Side-chain requirements for a minibinder against a DUF1840 protein

The target is a DUF1840 domain-containing protein from Thiotrichaceae.

Target sequence: MMIRFESKTGSTVTMFEKDAEAMLRMMDQSGVIPSAIRGEDIGSALTSLQSHLGTESAAVTEDGSNGEEDDAVDLPTRAYPLIQLLESAAANNESVMWDYNHSPL

Starting binder sequence: SRLLSRQRITIEKDGRRIILDVEIWQLKKNGFNVIYIDVETGRRDQMPLFVKTRGKSDKQIAQAVIRLFKFILINN

This is the structural model for those sequences.
Amino acid sequence: MMIRFESKTGSTVTMFEKDAEAMLRMMDQSGVIPSAIRGEDIGSALTSLQSHLGTESAAVTEDGSNGEEDDAVDLPTRAYPLIQLLESAAANNESVMWDYNHSPL
Amino acid sequence: SRLLSRQRITIEKDGRRIILDVEIWQLKKNGFNVIYIDVETGRRDQMPLFVKTRGKSDKQIAQAVIRLFKFILINN
């Protein structure tokens, strides 16, 4: 199951539901889908998200493997397009919504 | 980040032939963002993906990303 995030300017990001739910939790949002966040509330959600992701990426290098990343340690990288969407929406004071993307084509 | 590939691909799903203009952006070693536009409808979206790159050339990496992307679209 895929989740699409969309701003009023029409920017979208689609990802697996598992990743979207993790990001929404780190944004201190409810697990309700569909839902939305108002432009004025995005700044605090971004601060919470980036704090939880550990924007310095120090934690992702501690697994002891030979430099290859797995899905769990690459979540901050997969969050990057969503962070850019949220930053743009906040700068324009625009809401962002998310909903199931039953047909990503 | 860097642009790894720009290409037009065709996906066949449910008896439909869908043509996408695709850009693959490498965000870090194994992290990618696929930006795509349905040529017929103009619909645009982005899909962040993870692909292991060890031992692969840029062409092989782009092929692996496209294979994963197509698989996700066809199976969702």

All structures are computed, and every effect on binding is an estimate that no experiment has tested.

The first variant introduces L27V/N30R/M47Y into the starting binder, which serves as the reference. Loop residue Leu27 packs against the target's Thr77, Tyr80 and Pro81, Asn30 grazes Glu68 and Asp74, and the strand residue Met47 rests on Met2. The combination is computed to be strongly unfavorable. No reliable binding geometry emerges, and the loss cannot be assigned to any one mutation.

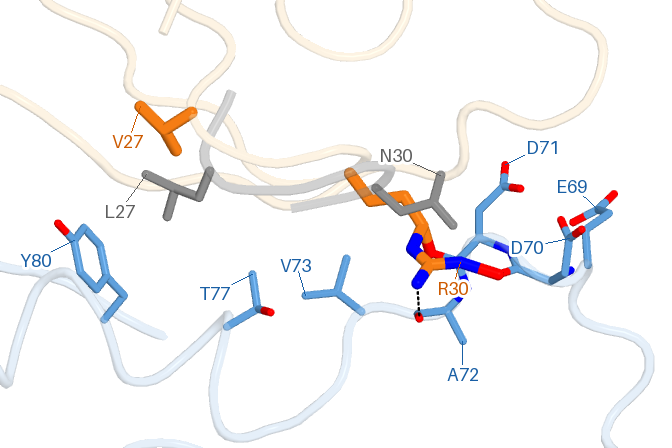
N30R and L27V near target Glu69, Asp70, Thr77 and Tyr80, with old side chains gray, new ones orange and target residues blue. These views use one predicted model apiece and draw its polar contacts as dashes; the discussion ignores those that don't recur across predictions.

K13L alters the binder's first strand, where lysine lies against the target's terminal Leu105. By the model, this variant is much less likely to bind. Its placement is uncertain, and branched leucine may be a poor substitute for lysine's long, flexible chain and polar tip.

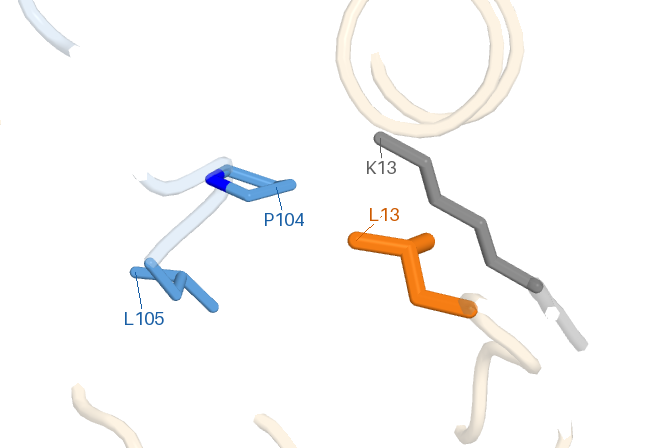
K13L beside target Pro104 and Leu105.

K52R exchanges a loop lysine that makes no lasting contact with the target. The computed effect is neutral. Arginine keeps the charge and likewise stays out of the interface.

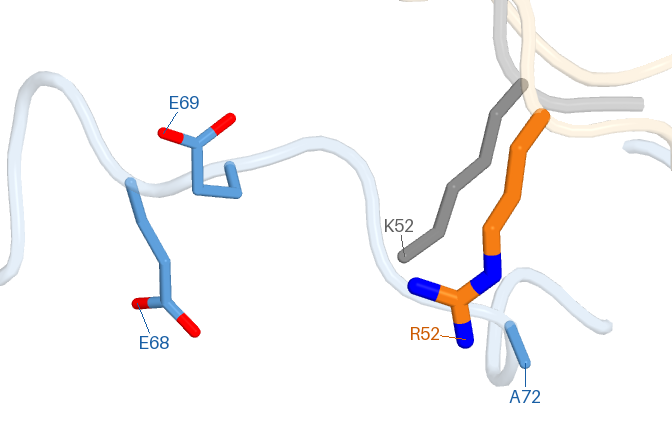
K52R with target Glu68, Glu69 and Ala72.

In L20I/R54N/L73S, the binder's Leu20 and Arg54 initially just brush the target's Leu105 and Glu68, respectively, while helical Leu73 packs against Pro104 and Leu105. The variant is about as likely to bind as the reference, by the model. Ile20 settles onto Leu105, Asn54 stays clear, and Ser73 touches Leu105 while its backbone hydrogen-bonds to Ser103. These gains may offset reduced packing by the binder's Leu27 and Pro48.

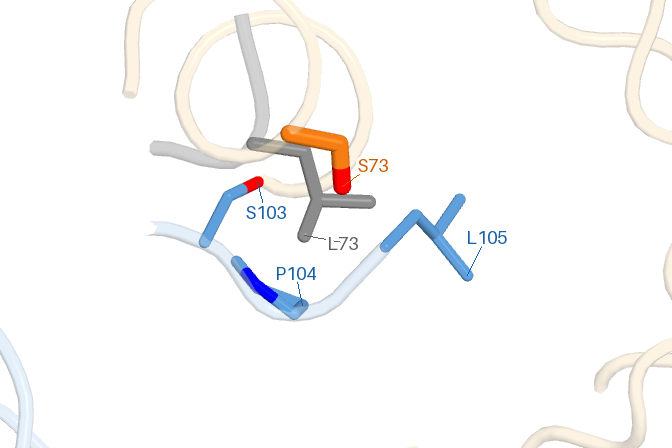
L73S with target Ser103, Pro104 and Leu105.

K28S shortens a loop residue that leans on Thr77 of the target helix. The mutation is computed to be favorable, and the variant becomes the reference. Serine preserves that contact, although binder Leu27 loses its touch on target Pro81. The contacts offer no clear explanation, but a small polar residue may fit more easily here.

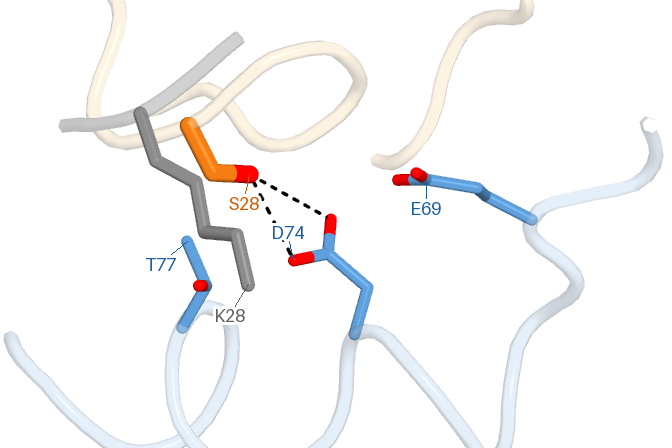
K28S near target Glu69, Asp74 and Thr77.

In the same loop, N30H replaces an asparagine at the fringe of the target's Glu69 and Asp74. The model finds binding no more or less likely, and the mutation is not retained. Histidine only skims Asp74, consistent with a peripheral position.

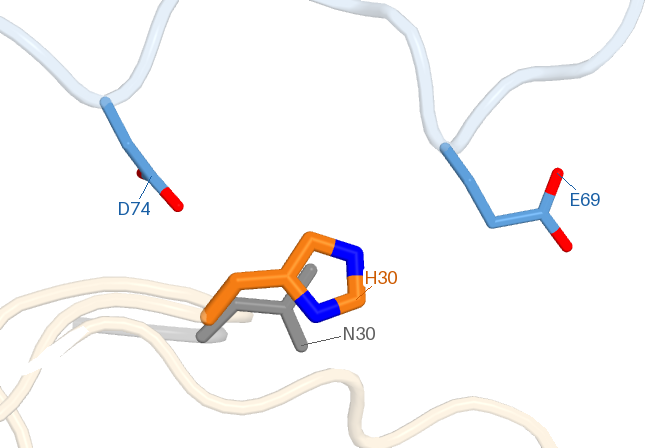
N30H near target Glu69 and Asp74.

F50D removes a ring on the binder's fourth strand that lies against the target's Glu69, Asp70 and Asp74. This is computed to be highly unfavorable. The complex has no dependable arrangement, probably because aspartate gives up packing surface and brings negative charge to an acidic patch.

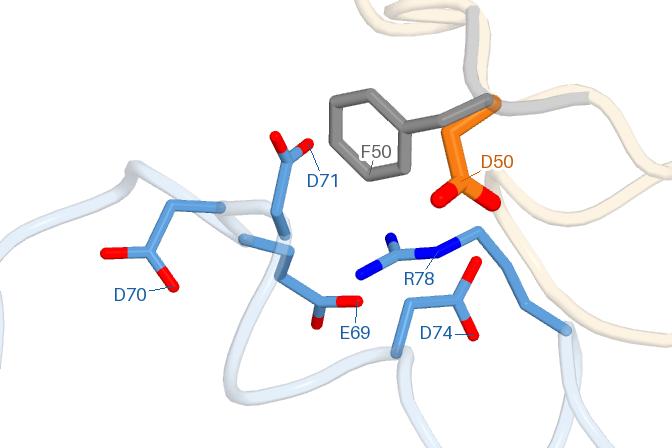
F50D laid onto the reference pose, with target Glu69, Asp70, Asp74 and Arg78.

L20F/R43D/F50N changes the same Phe50, along with Leu20, at the edge of the target's Leu105, and Arg43, near the like-charged target Arg4. Binding is far less likely, by the model. No trustworthy pose is found. Lost nonpolar surface at position 50 could contribute, though either accompanying mutation might be responsible.

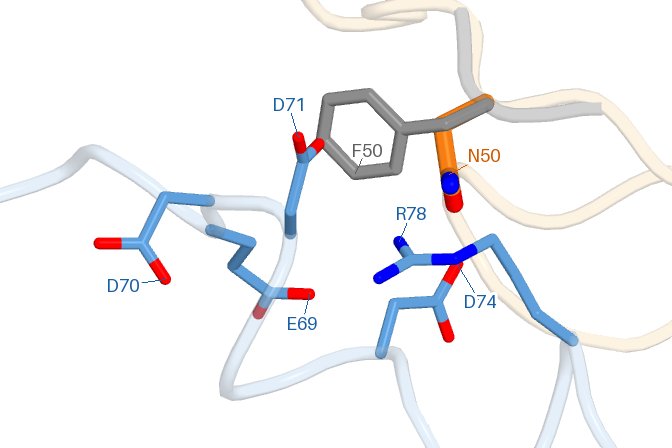
F50N laid onto the reference pose, with target Glu69, Asp70, Asp74 and Arg78.

L73S is next made alone, removing the leucine that meets the target's Pro104 and Leu105. The computed effect is strongly unfavorable, and the binder cannot be placed with confidence. Leucine probably helps hold the target's tail. The earlier tolerance of serine may have depended on Ile20, Asn54 or the Lys28 then present.

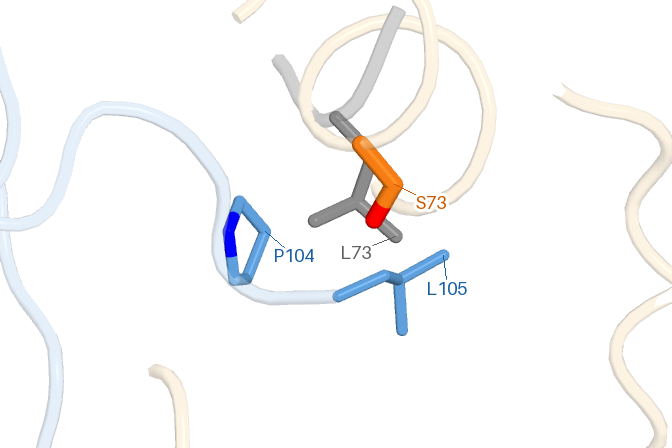
L73S beside target Pro104 and Leu105.

I19P/F50M/Q63E combines another replacement of Phe50, on the target's acidic patch, with mutations at Ile19 and Gln63, which lack steady target contacts. This variant is more likely to bind, by the model, and all three mutations enter the reference. Met50 packs against Asp74 and Arg78, and binder Leu20 now rests on Leu105, while Pro19 and Glu63 remain outside the interface. Flexible methionine may suit the helix surface, but its contribution is not isolated.

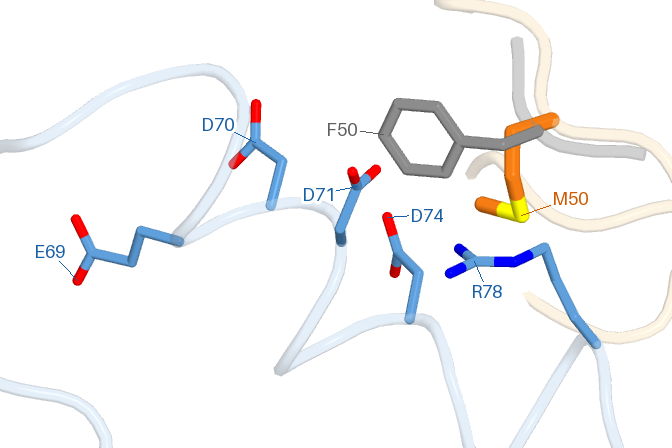
F50M with target Glu69, Asp70, Asp74 and Arg78.

R43W replaces the fourth-strand arginine that sits close to the target's Arg4. The mutation is computed to be unfavorable. Tryptophan packs along Ser103, Pro104 and Leu105, and binder Asp38 also reaches Leu105, but the binder's Ile11, Leu20 and Asn76 lose their contacts with this tail. The bulky ring appears to displace existing packing, outweighing any relief of charge repulsion.

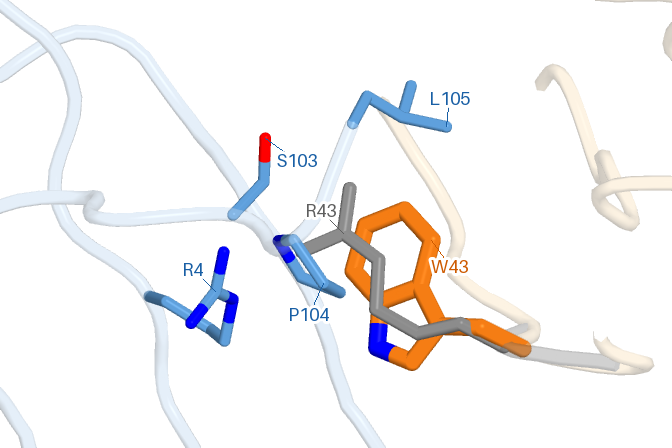
R43W with target Arg4, Ser103, Pro104 and Leu105.

Further along that strand, D45H replaces an aspartate that hydrogen-bonds to the target's Thr12 and Thr14. By the model, the variant is much more likely to bind, and it becomes the reference. Histidine keeps a hydrogen bond to Thr12, gives up the one to Thr14 and packs against Leu105. Among other shifts, binder Lys13 meets Pro104, Tyr36 meets Leu105, and Ser28 trades Thr77 for a hydrogen bond to Asp74. A polar ring probably helps by engaging the target's strand and nonpolar tail at once.

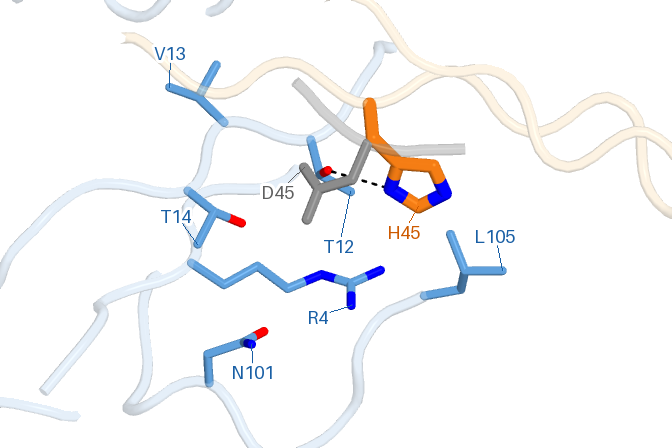
D45H with target Arg4, Thr12, Thr14 and Leu105.

M50P substitutes proline for the methionine on the target's Asp74 and Arg78. The change is computed to make little difference, so methionine stays. Proline packs against Phe16 and Val73 instead, and binder Leu49 also reaches Phe16. This alternative nonpolar packing may compensate for losses that include the hydrogen bond from binder Ser28 to Asp74.

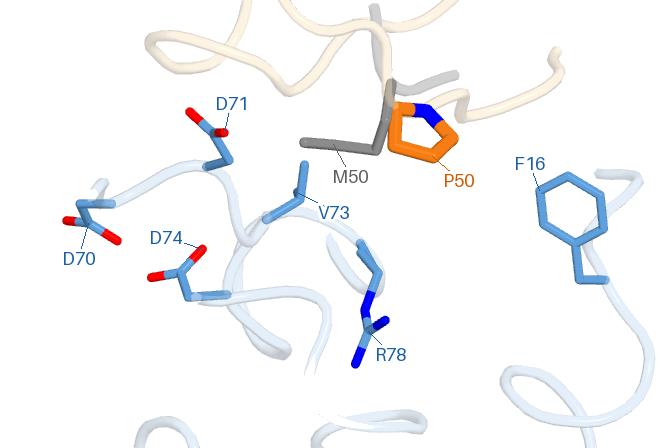
M50P with target Phe16, Val73, Asp74 and Arg78.

I18G/N33P/M50L alters three strand positions: Ile18 touches the target's Leu105, Asn33 its Pro81, and Met50 its Asp74 and Arg78. The model makes binding considerably less likely. Leu50 keeps methionine's partners, whereas Gly18 loses Leu105 and Pro33 scarcely reaches Pro81. Glycine and proline both tend to destabilize strands, which makes them plausible, though unproven, causes.

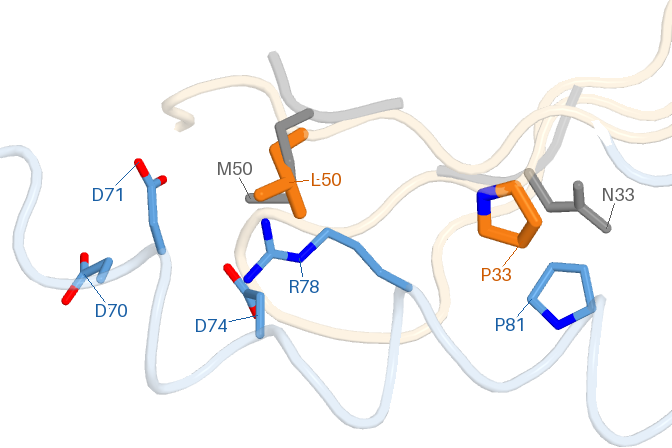
M50L and N33P with target Asp74, Arg78 and Pro81.

In S28G/D38E/R44K, the outgoing Ser28 hydrogen-bonds to the target's Asp74, Asp38 touches Leu105, and Arg44 hydrogen-bonds to Ser11 while pairing its backbone with Thr12. Together the mutations are computed to be markedly unfavorable. Glu38 still meets Leu105, but Gly28 loses its hydrogen bond, Lys44 only grazes the Gly10 to Thr12 segment, and binder His45 leaves Leu105. Weakened polar anchoring is a likely cause, although the individual effects cannot be separated.

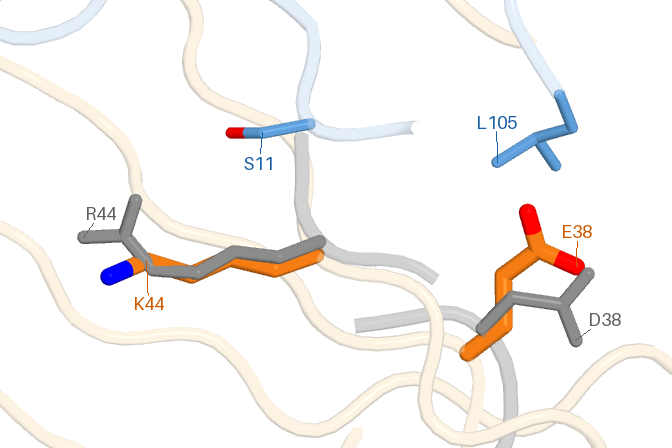
R44K and D38E with target Ser11 and Leu105.

L27M changes the loop leucine lying on the target's Thr77 and Tyr80. The likelihood of binding is essentially unchanged, by the model, and leucine is kept. Methionine covers the same residues, suggesting that either nonpolar chain serves, although binder Gln46 loses contact with Ser11 and Val13.

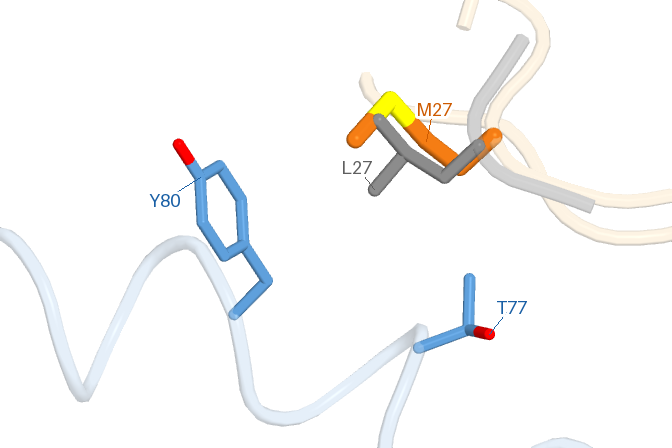
L27M against target Thr77 and Tyr80.

The best design overall carries I19P/K28S/D45H/F50M/Q63E. It has a confidently predicted interface and, by the model, is far more likely to bind than the starting design.

Final binder sequence: SRLLSRQRITIEKDGRRIPLDVEIWQLSKNGFNVIYIDVETGRRHQMPLMVKTRGKSDKQIAEAVIRLFKFILINN

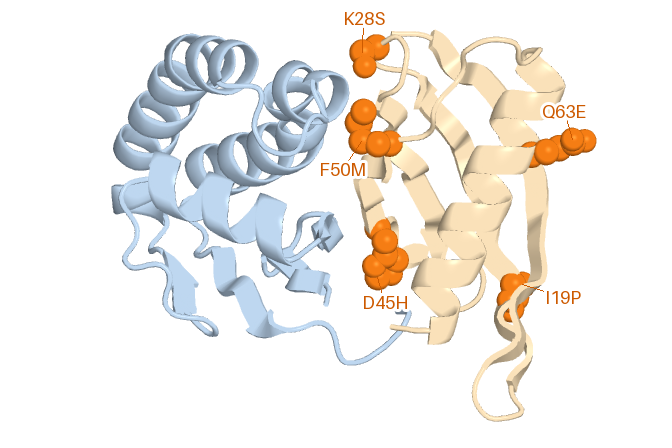
The final complex, with the target pale blue, the binder pale orange and side chains that differ from the start as orange spheres.

For this target, the predictions favor a binder strand, Arg44 to Gln46, whose backbone pairs with the target's Thr12 and Thr14. Arg44 hydrogen-bonds to Ser11, and the polar ring of His45, the clearest single gain, links Thr12 to Leu105. The target's Pro104 and Leu105 are best enclosed by the binder's Lys13, Ile18, Leu20, Tyr36 and Leu73, while binder Met47 and Ile72 cover Met2. Along the target helix, the model prefers leucine or methionine at binder position 27, serine at 28 and a nonpolar residue such as methionine at 50, with Pro48 against Arg78 and Pro81.

The predictions argue against aspartate at binder position 50, leucine at 13 and an unaccompanied serine at 73. They also disfavor tryptophan in place of Arg43, which forms a salt bridge with target Glu6 in the final model. Glycine at 18 or 28, proline at 33 and lysine at 44 warrant caution, though each was examined only alongside other mutations.